# Reading an antibody interface on COV73_05960

The target is COV73_05960, a bacterial protein of the UPF0235 family. The site spans its N-terminal strand, neighbouring strands and nearby loops. The effects described here come from a structural model and, though plausible, have not been checked by experiment.

Target sequence: MIFNIRVSPRASRNRVEQTQDTLKVYLTKPAADGLANAQLIDLLSAHFKIKKYQIRIKSGVKSRNKLVEIDAAI

Starting antibody Fv: VH: EVQLVESGGGLVQPGGSLRLSCAASGFTFEDIIMNWVRQAPGKGLEWVANIFPDGSSTYYVDSVRGRFTISRDNAKNSLYLQMNSLRAEDTAVYYCARVPEPTGPIVSGPLDYWGQGTLVTVSS VL: DIQMTQSPSTLSASVGDRVTITCRASQSINNLLAWYQQKPRKAPKLLIYKASTLQSGVPSRFSGSGSGTEFTLTISSLQPDDFATYYCQQAYNAPLTFGGGTKVEIK

Structure prediction before any mutation:
Amino acid sequence: MIFNIRVSPRASRNRVEQTQDTLKVYLTKPAADGLANAQLIDLLSAHFKIKKYQIRIKSGVKSRNKLVEIDAAI
Amino acid sequence: EVQLVESGGGLVQPGGSLRLSCAASGFTFEDIIMNWVRQAPGKGLEWVANIFPDGSSTYYVDSVRGRFTISRDNAKNSLYLQMNSLRAEDTAVYYCARVPEPTGPIVSGPLDYWGQGTLVTVSS
Amino acid sequence: DIQMTQSPSTLSASVGDRVTITCRASQSINNLLAWYQQKPRKAPKLLIYKASTLQSGVPSRFSGSGSGTEFTLTISSLQPDDFATYYCQQAYNAPLTFGGGTKVEIK
């Protein structure tokens, strides 16, 4: 399944905020490409209780709006 | 208003090549997953391929994998389908279609706007 | 690949009839199912997505239900404009497969 995720870097703490209308992820790391994306995958893995290899960024690698494939029923 | 206009269809012999184009307007093309869908004369709809907004991810139906290449030029608001090694069973009307702008955390894959189609005929 | 089995393939009905079309997925697709209407020589038109959500501008006589593997499209009172072919499509995983279609004809 494909998820639309809004990312907010340089937040005070890591968290996931999910509503029926949005999926927002707050990251403490700066918006450097590899660091923010790796932290995003770690946080989604922990939040949904799934493996990191089930999470793939399909679009928006350098954007705050990311399309992420999650290979699990969540 | 959303518009999608396909072009590049025509008559070609088996083994030939064609390149289809889809000109998009009325939405932020670079944010949208784009698709090709085909329909053989008198037959049902067949999903062919899609491409993600930044162009880095693509999927194909097995029958066209290795022969067709989907691509996009976000600066020109254009979607393409390069069709090589064409076969008689590739004869169809080809539609471009878009996935709607996401309004929630799950991107459903419905196709909310379609072009009018371009006919490809592969015949000796 | 997820197979989509649509039934019936052809349906004869009169104006005012209640029409029900079914679609079955070979595996669970949650609610990620769309319904389309297609008239001859025209592009398909999205009617319903997420199994039960009406697309903007679609008349309220159209409704969808189901989840998992079994889905229905219902037209509560068939109108002359509704004689067309209807397709389901799963939007769960690529390839995003369609059902075989249901042609709704005048009786």

Antibody residues are marked HC (heavy chain) or LC (light chain) and numbered sequentially along each chain, not by an antibody scheme. Each variant builds on the running best and is compared with it.

## CDR-H2 and the N-terminal strand

Combining HC D54A in CDR-H2 with HC I106L and V107Q in CDR-H3 lowers predicted affinity. Originally, HC D54 meets target S59, HC I106 rests on target F3, and HC V107 hydrogen-bonds backbone to backbone with target I2. The variant has no reliable pose, but polar glutamine may suit this greasy strand poorly.

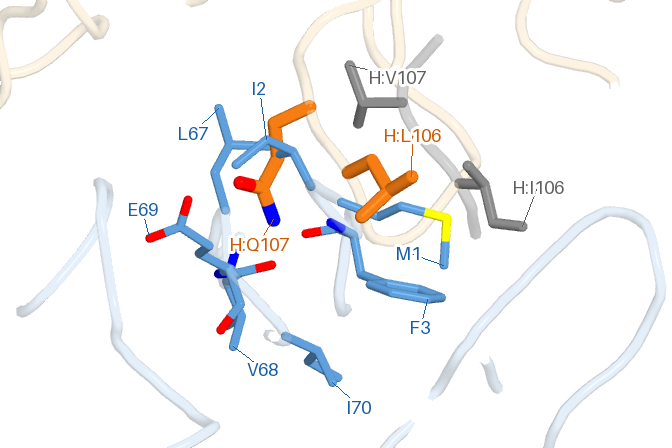
HC V107Q and I106L, overlaid on the earlier pose near target I2, F3 and L67, with old side chains gray, new ones orange and target residues blue. These views use one predicted model apiece and draw its polar contacts as dashes; the description keeps to bonds found in a majority of the models.

With HC F52N in CDR-H2 and LC N30R and L32H in CDR-L1, predicted binding is weaker. HC F52 had covered target I2, K58, S59 and L67, while LC L32 lay against target M1. No convincing pose emerges, perhaps because both hydrophobic contacts turn polar.

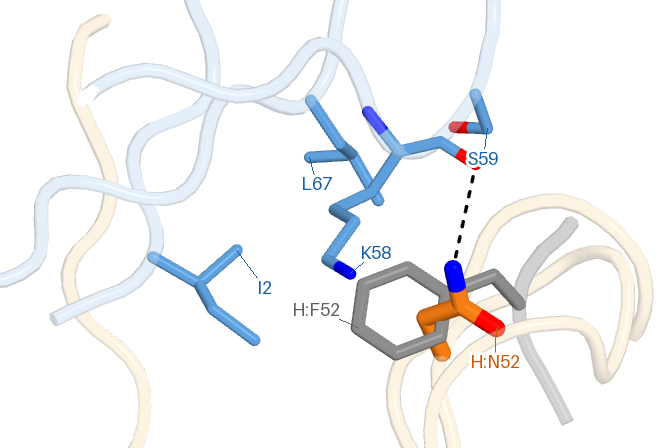
HC F52N with target I2, K58, S59 and L67.

The CDR-H2 variant HC D54Q, S56Q and Y59H is less likely to bind, by the model. The original residues hydrogen-bond with target S59, K58 and E69. Their replacements are also polar but differ in reach, and the model cannot place the antibody with confidence.

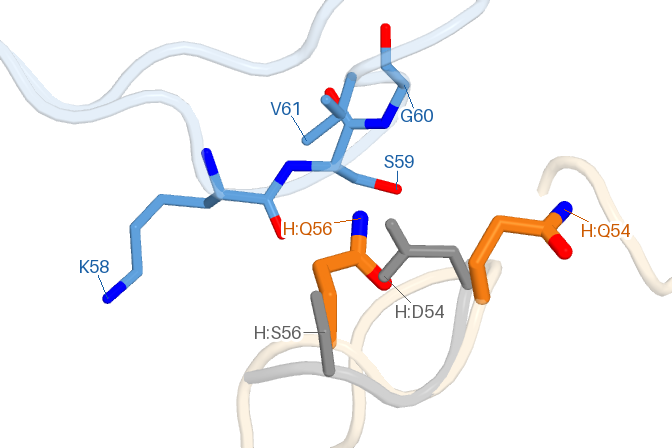
HC D54Q and S56Q, overlaid on the earlier pose beside target K58, S59, G60 and V61.

## CDR-H3 and the surrounding loops

HC P105F and G109L in CDR-H3, with LC A94S in CDR-L3, give much higher predicted affinity. HC F105 keeps proline's backbone bond to target N4 and its packing on T22 and L23, and now reaches target F3 and I74. It also bonds to the target D21 backbone, plausibly using the amide hydrogen that proline lacks. The other substitutions make no lasting contact, so phenylalanine is the likeliest contributor, though it is not tested alone. This variant becomes the running best.

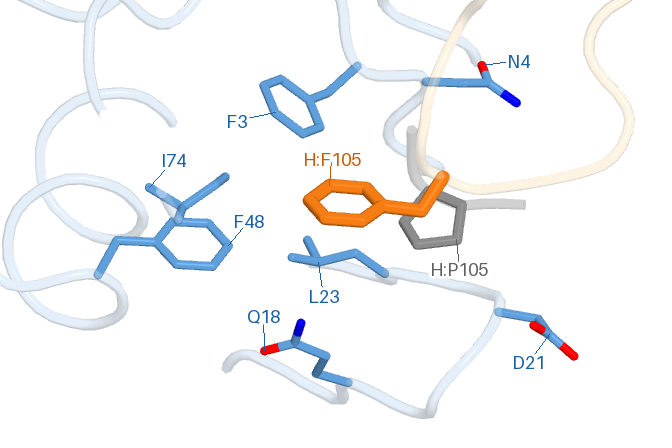
HC P105F among target F3, N4, D21, L23 and I74.

Next come HC I33Y in CDR-H1 and LC N30G and N93T, and predicted binding is far weaker. The tyrosine touches target I2 instead of L67, and LC T93 lacks asparagine's bond to the target M1 backbone. Although new hydrogen bonds form elsewhere, HC F52 leaves target S59 and L67, suggesting that the bulky ring disturbs CDR-H2.

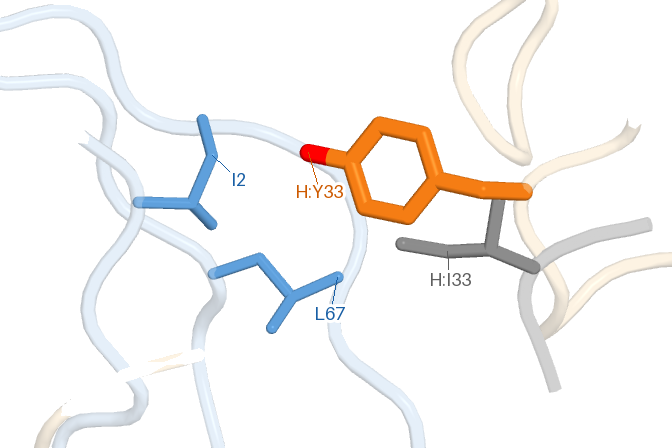
HC I33Y with target I2 and L67.

A variant carrying HC I106T with LC L32A and Y92S is much less likely to bind, by the model. HC I106 had packed against target F3, and both LC residues against target M1. Smaller or more polar replacements probably strip that hydrophobic cover, and no dependable pose remains.

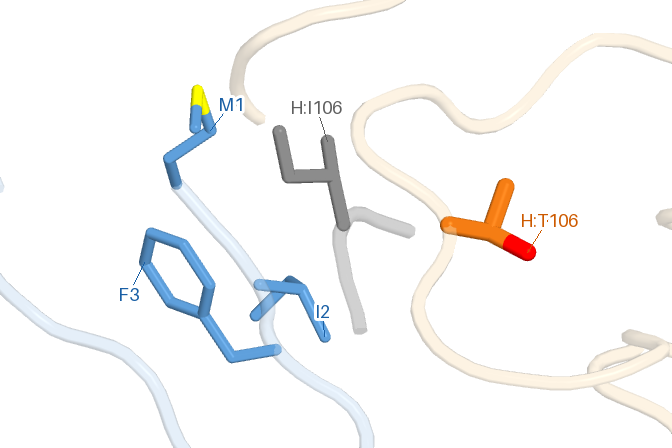
HC I106T, overlaid on the earlier pose near target M1, I2 and F3.

Predicted affinity falls sharply with HC F52H, P53Y and S57Y. Beforehand, HC F52 and P53 touch target L67, and HC S57 bonds to the target K58 backbone. The new pose is uncertain, but tyrosines may crowd this close-fitting loop.

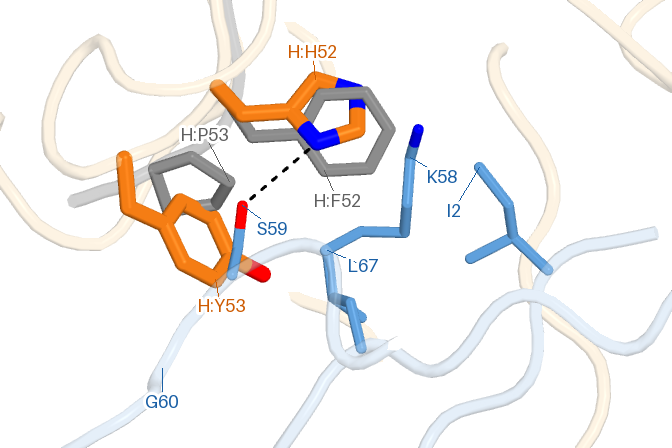
HC F52H and P53Y near target I2, K58, S59 and L67.

## The surface around target F3 and L23

HC P53V, P102Y and F105Y together are predicted to bind far more weakly. HC Y105 keeps the backbone bonds and adds a hydrogen bond to target Q18, but loses target I74. HC Y102 gains target L67 as HC V53 gives it up, and HC D54 stops bonding to target S59. The new contacts apparently cannot offset the losses.

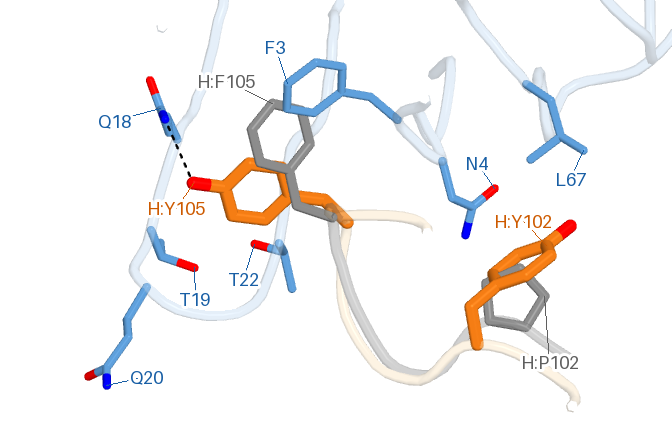
HC F105Y and P102Y with target F3, N4, Q18, T22 and L67.

Introducing HC F52D, D54H, S57E and F105M makes predicted binding much weaker. Methionine preserves most of the HC F105 contacts, but CDR-H2 loosens. HC D52 touches only target K58, and positions 54 and 57 lose their hydrogen bonds. Acidic groups near that lysine seem a poor exchange for aromatic packing.

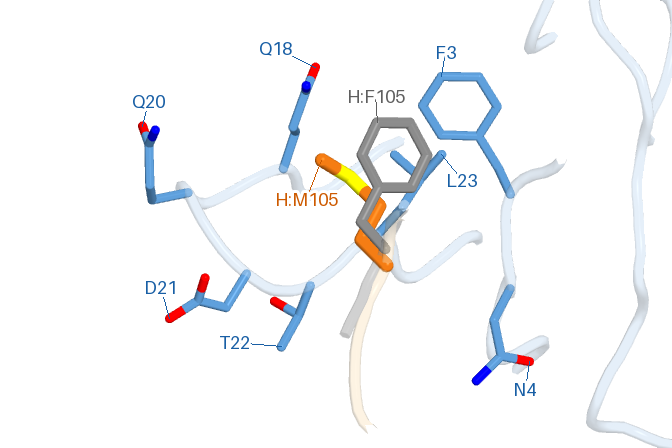
HC F105M with target F3, N4, D21, T22 and L23.

With HC D54A, F105L and I106V, predicted affinity is about unchanged, so the running best stays. HC L105 retains target F3, L23 and the backbone bonds, while HC V106 touches target M1 as well as F3. HC A54 trades aspartate's hydrogen bonds for a backbone bond to target K58. Leucine also misses target I74, so that contact appears dispensable.

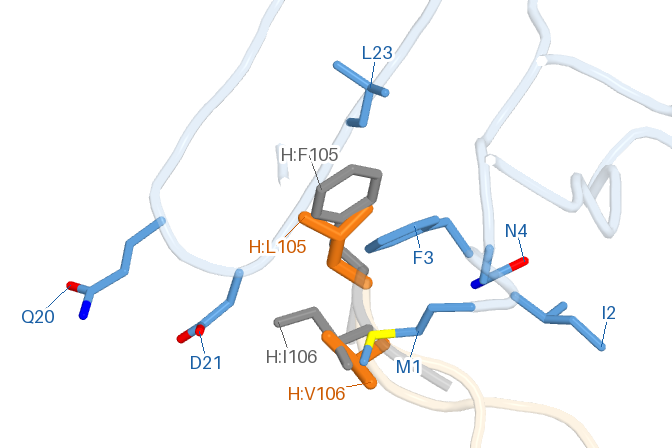
HC F105L and I106V with target M1, F3, N4, D21 and L23.

The combination of HC S56N, S57Q, P102S and V107F is far less likely to bind, by the model. The serines had bonded to the target K58 backbone, HC P102 had touched target N4, and HC V107 had fitted against target I2, F3 and N4. No trustworthy pose results; phenylalanine may be too large to let the backbones pair.

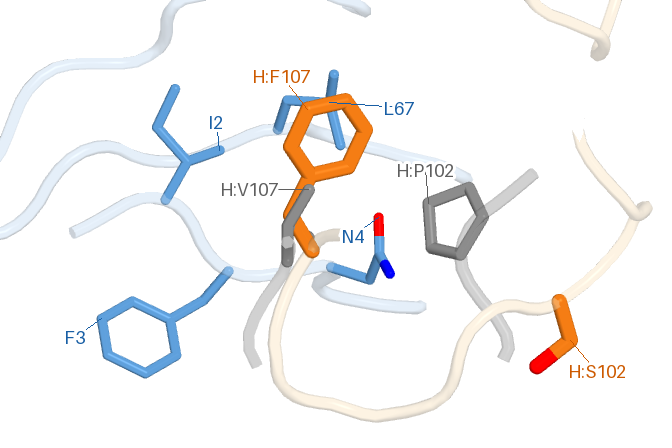
HC V107F and P102S near target I2, F3, N4 and L67.

## The rim and core of the interface

HC S56R and E101K, with LC N31S, are predicted to bind more tightly. None of the new side chains holds a steady contact, and position 56 loses its bond to target K58, although the HC G104 backbone gains one to target N4. The contacts do not clearly explain the gain. These substitutions join the running best.

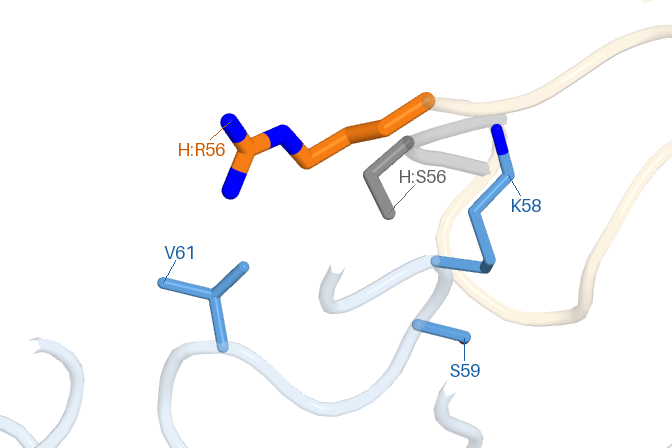
HC S56R near target K58, S59 and V61.

Adding HC F52Y, P102I and P110Y leaves predicted binding much the same. HC F52 now touches only target I2 and K58; tyrosine extends this to S59 and L67. HC I102 also reaches target L67, while position 110 stays clear of the target. An aromatic swap seems tolerated, but the extra packing brings no evident advantage and is not kept.

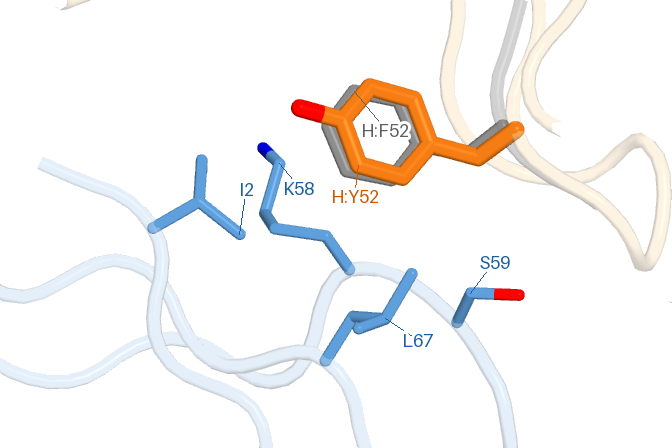
HC F52Y with target I2, K58, S59 and L67.

For HC R56E, S57Q and F105R, predicted affinity is far lower. HC R105 keeps the backbone bonds but abandons target F3, L23 and I74 for hydrogen bonds to the target T19 and Q20 backbone, probably leaving the hydrophobic patch uncovered. Position 56 remains out of contact, and HC Q57 still touches target K58.

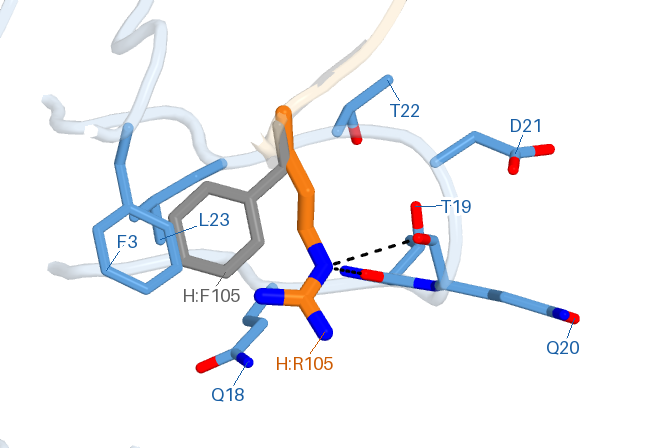
HC F105R with target F3, T19, Q20, D21 and L23.

HC R56S and G104S with LC Y92K and N93D make little difference to predicted affinity, and are not carried forward. HC S56 regains its bond to target K58 and LC D93 bonds to the target M1 backbone, while HC S104 loses glycine's bond to target N4. LC K92 packs on target M1 as tyrosine did, presumably through its long hydrocarbon stem.

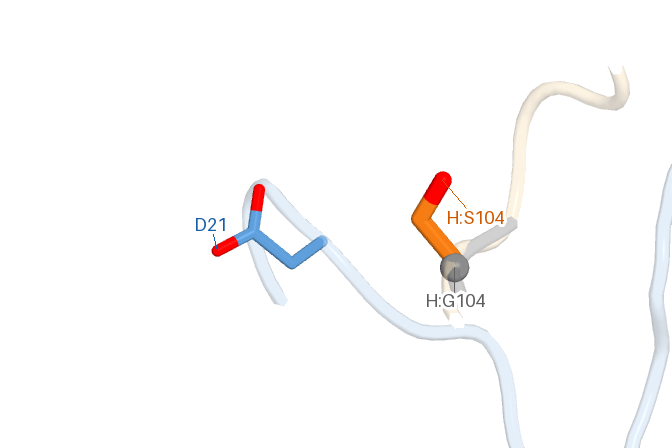
HC G104S beside target D21.

The variant with HC F52I, R56K and F105V is predicted to bind much more weakly. It replaces the rings that covered target I2 and K58 on one side and F3 and L23 on the other. With no settled pose, one can only infer that shorter, β-branched side chains fill these surfaces poorly.

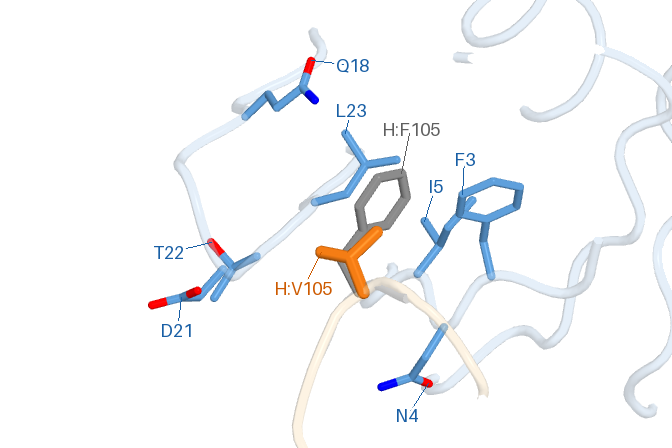
HC F105V near target F3, N4, D21, T22 and L23.

Predicted binding is stronger with HC P100G and P110R plus LC Y92K and N93T. LC K92 maintains the packing on target M1, and LC L32 returns to it, while the HC G104 bond to target N4 disappears. The other substituted residues make no steady contact. Removing prolines might let CDR-H3 settle differently, but the contacts leave the cause open. This variant becomes the running best.

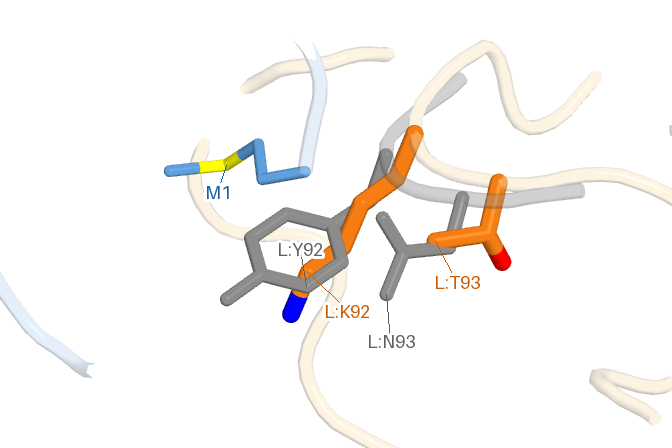
LC Y92K and N93T near target M1.

## The interface as a whole

That last variant is the best overall, with a confidently modelled interface and far higher predicted affinity than the start. It carries HC S56R, P100G, E101K, P105F, G109L and P110R, and LC N31S, Y92K, N93T and A94S.

Final design: VH: EVQLVESGGGLVQPGGSLRLSCAASGFTFEDIIMNWVRQAPGKGLEWVANIFPDGRSTYYVDSVRGRFTISRDNAKNSLYLQMNSLRAEDTAVYYCARVGKPTGFIVSLRLDYWGQGTLVTVSS VL: DIQMTQSPSTLSASVGDRVTITCRASQSINSLLAWYQQKPRKAPKLLIYKASTLQSGVPSRFSGSGSGTEFTLTISSLQPDDFATYYCQQAKTSPLTFGGGTKVEIK

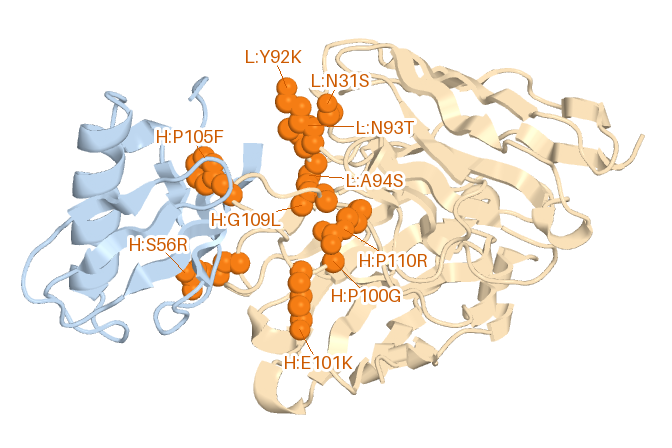
The final complex, with the target pale blue, the antibody pale orange and side chains that differ from the start as orange spheres.

The predictions favor a CDR-H3 that pairs its backbone with target I2, N4 and D21. HC 105 suits phenylalanine or leucine over target F3 and L23, followed by an aliphatic residue at HC 106 and a compact valine at HC 107. In CDR-H2, they favor phenylalanine or tyrosine at HC 52 against target I2 and K58, with small neighbours at HC 53 and 57. Target L67 is served by isoleucine at HC 33, and target M1 by leucine at LC 32 and a long side chain at LC 92.

Because substitutions always come in groups, these preferences are inferences. They argue against charge at HC 52 or 105, added bulk at HC 33 or 107, and trading hydrophobic cover for extra hydrogen bonds.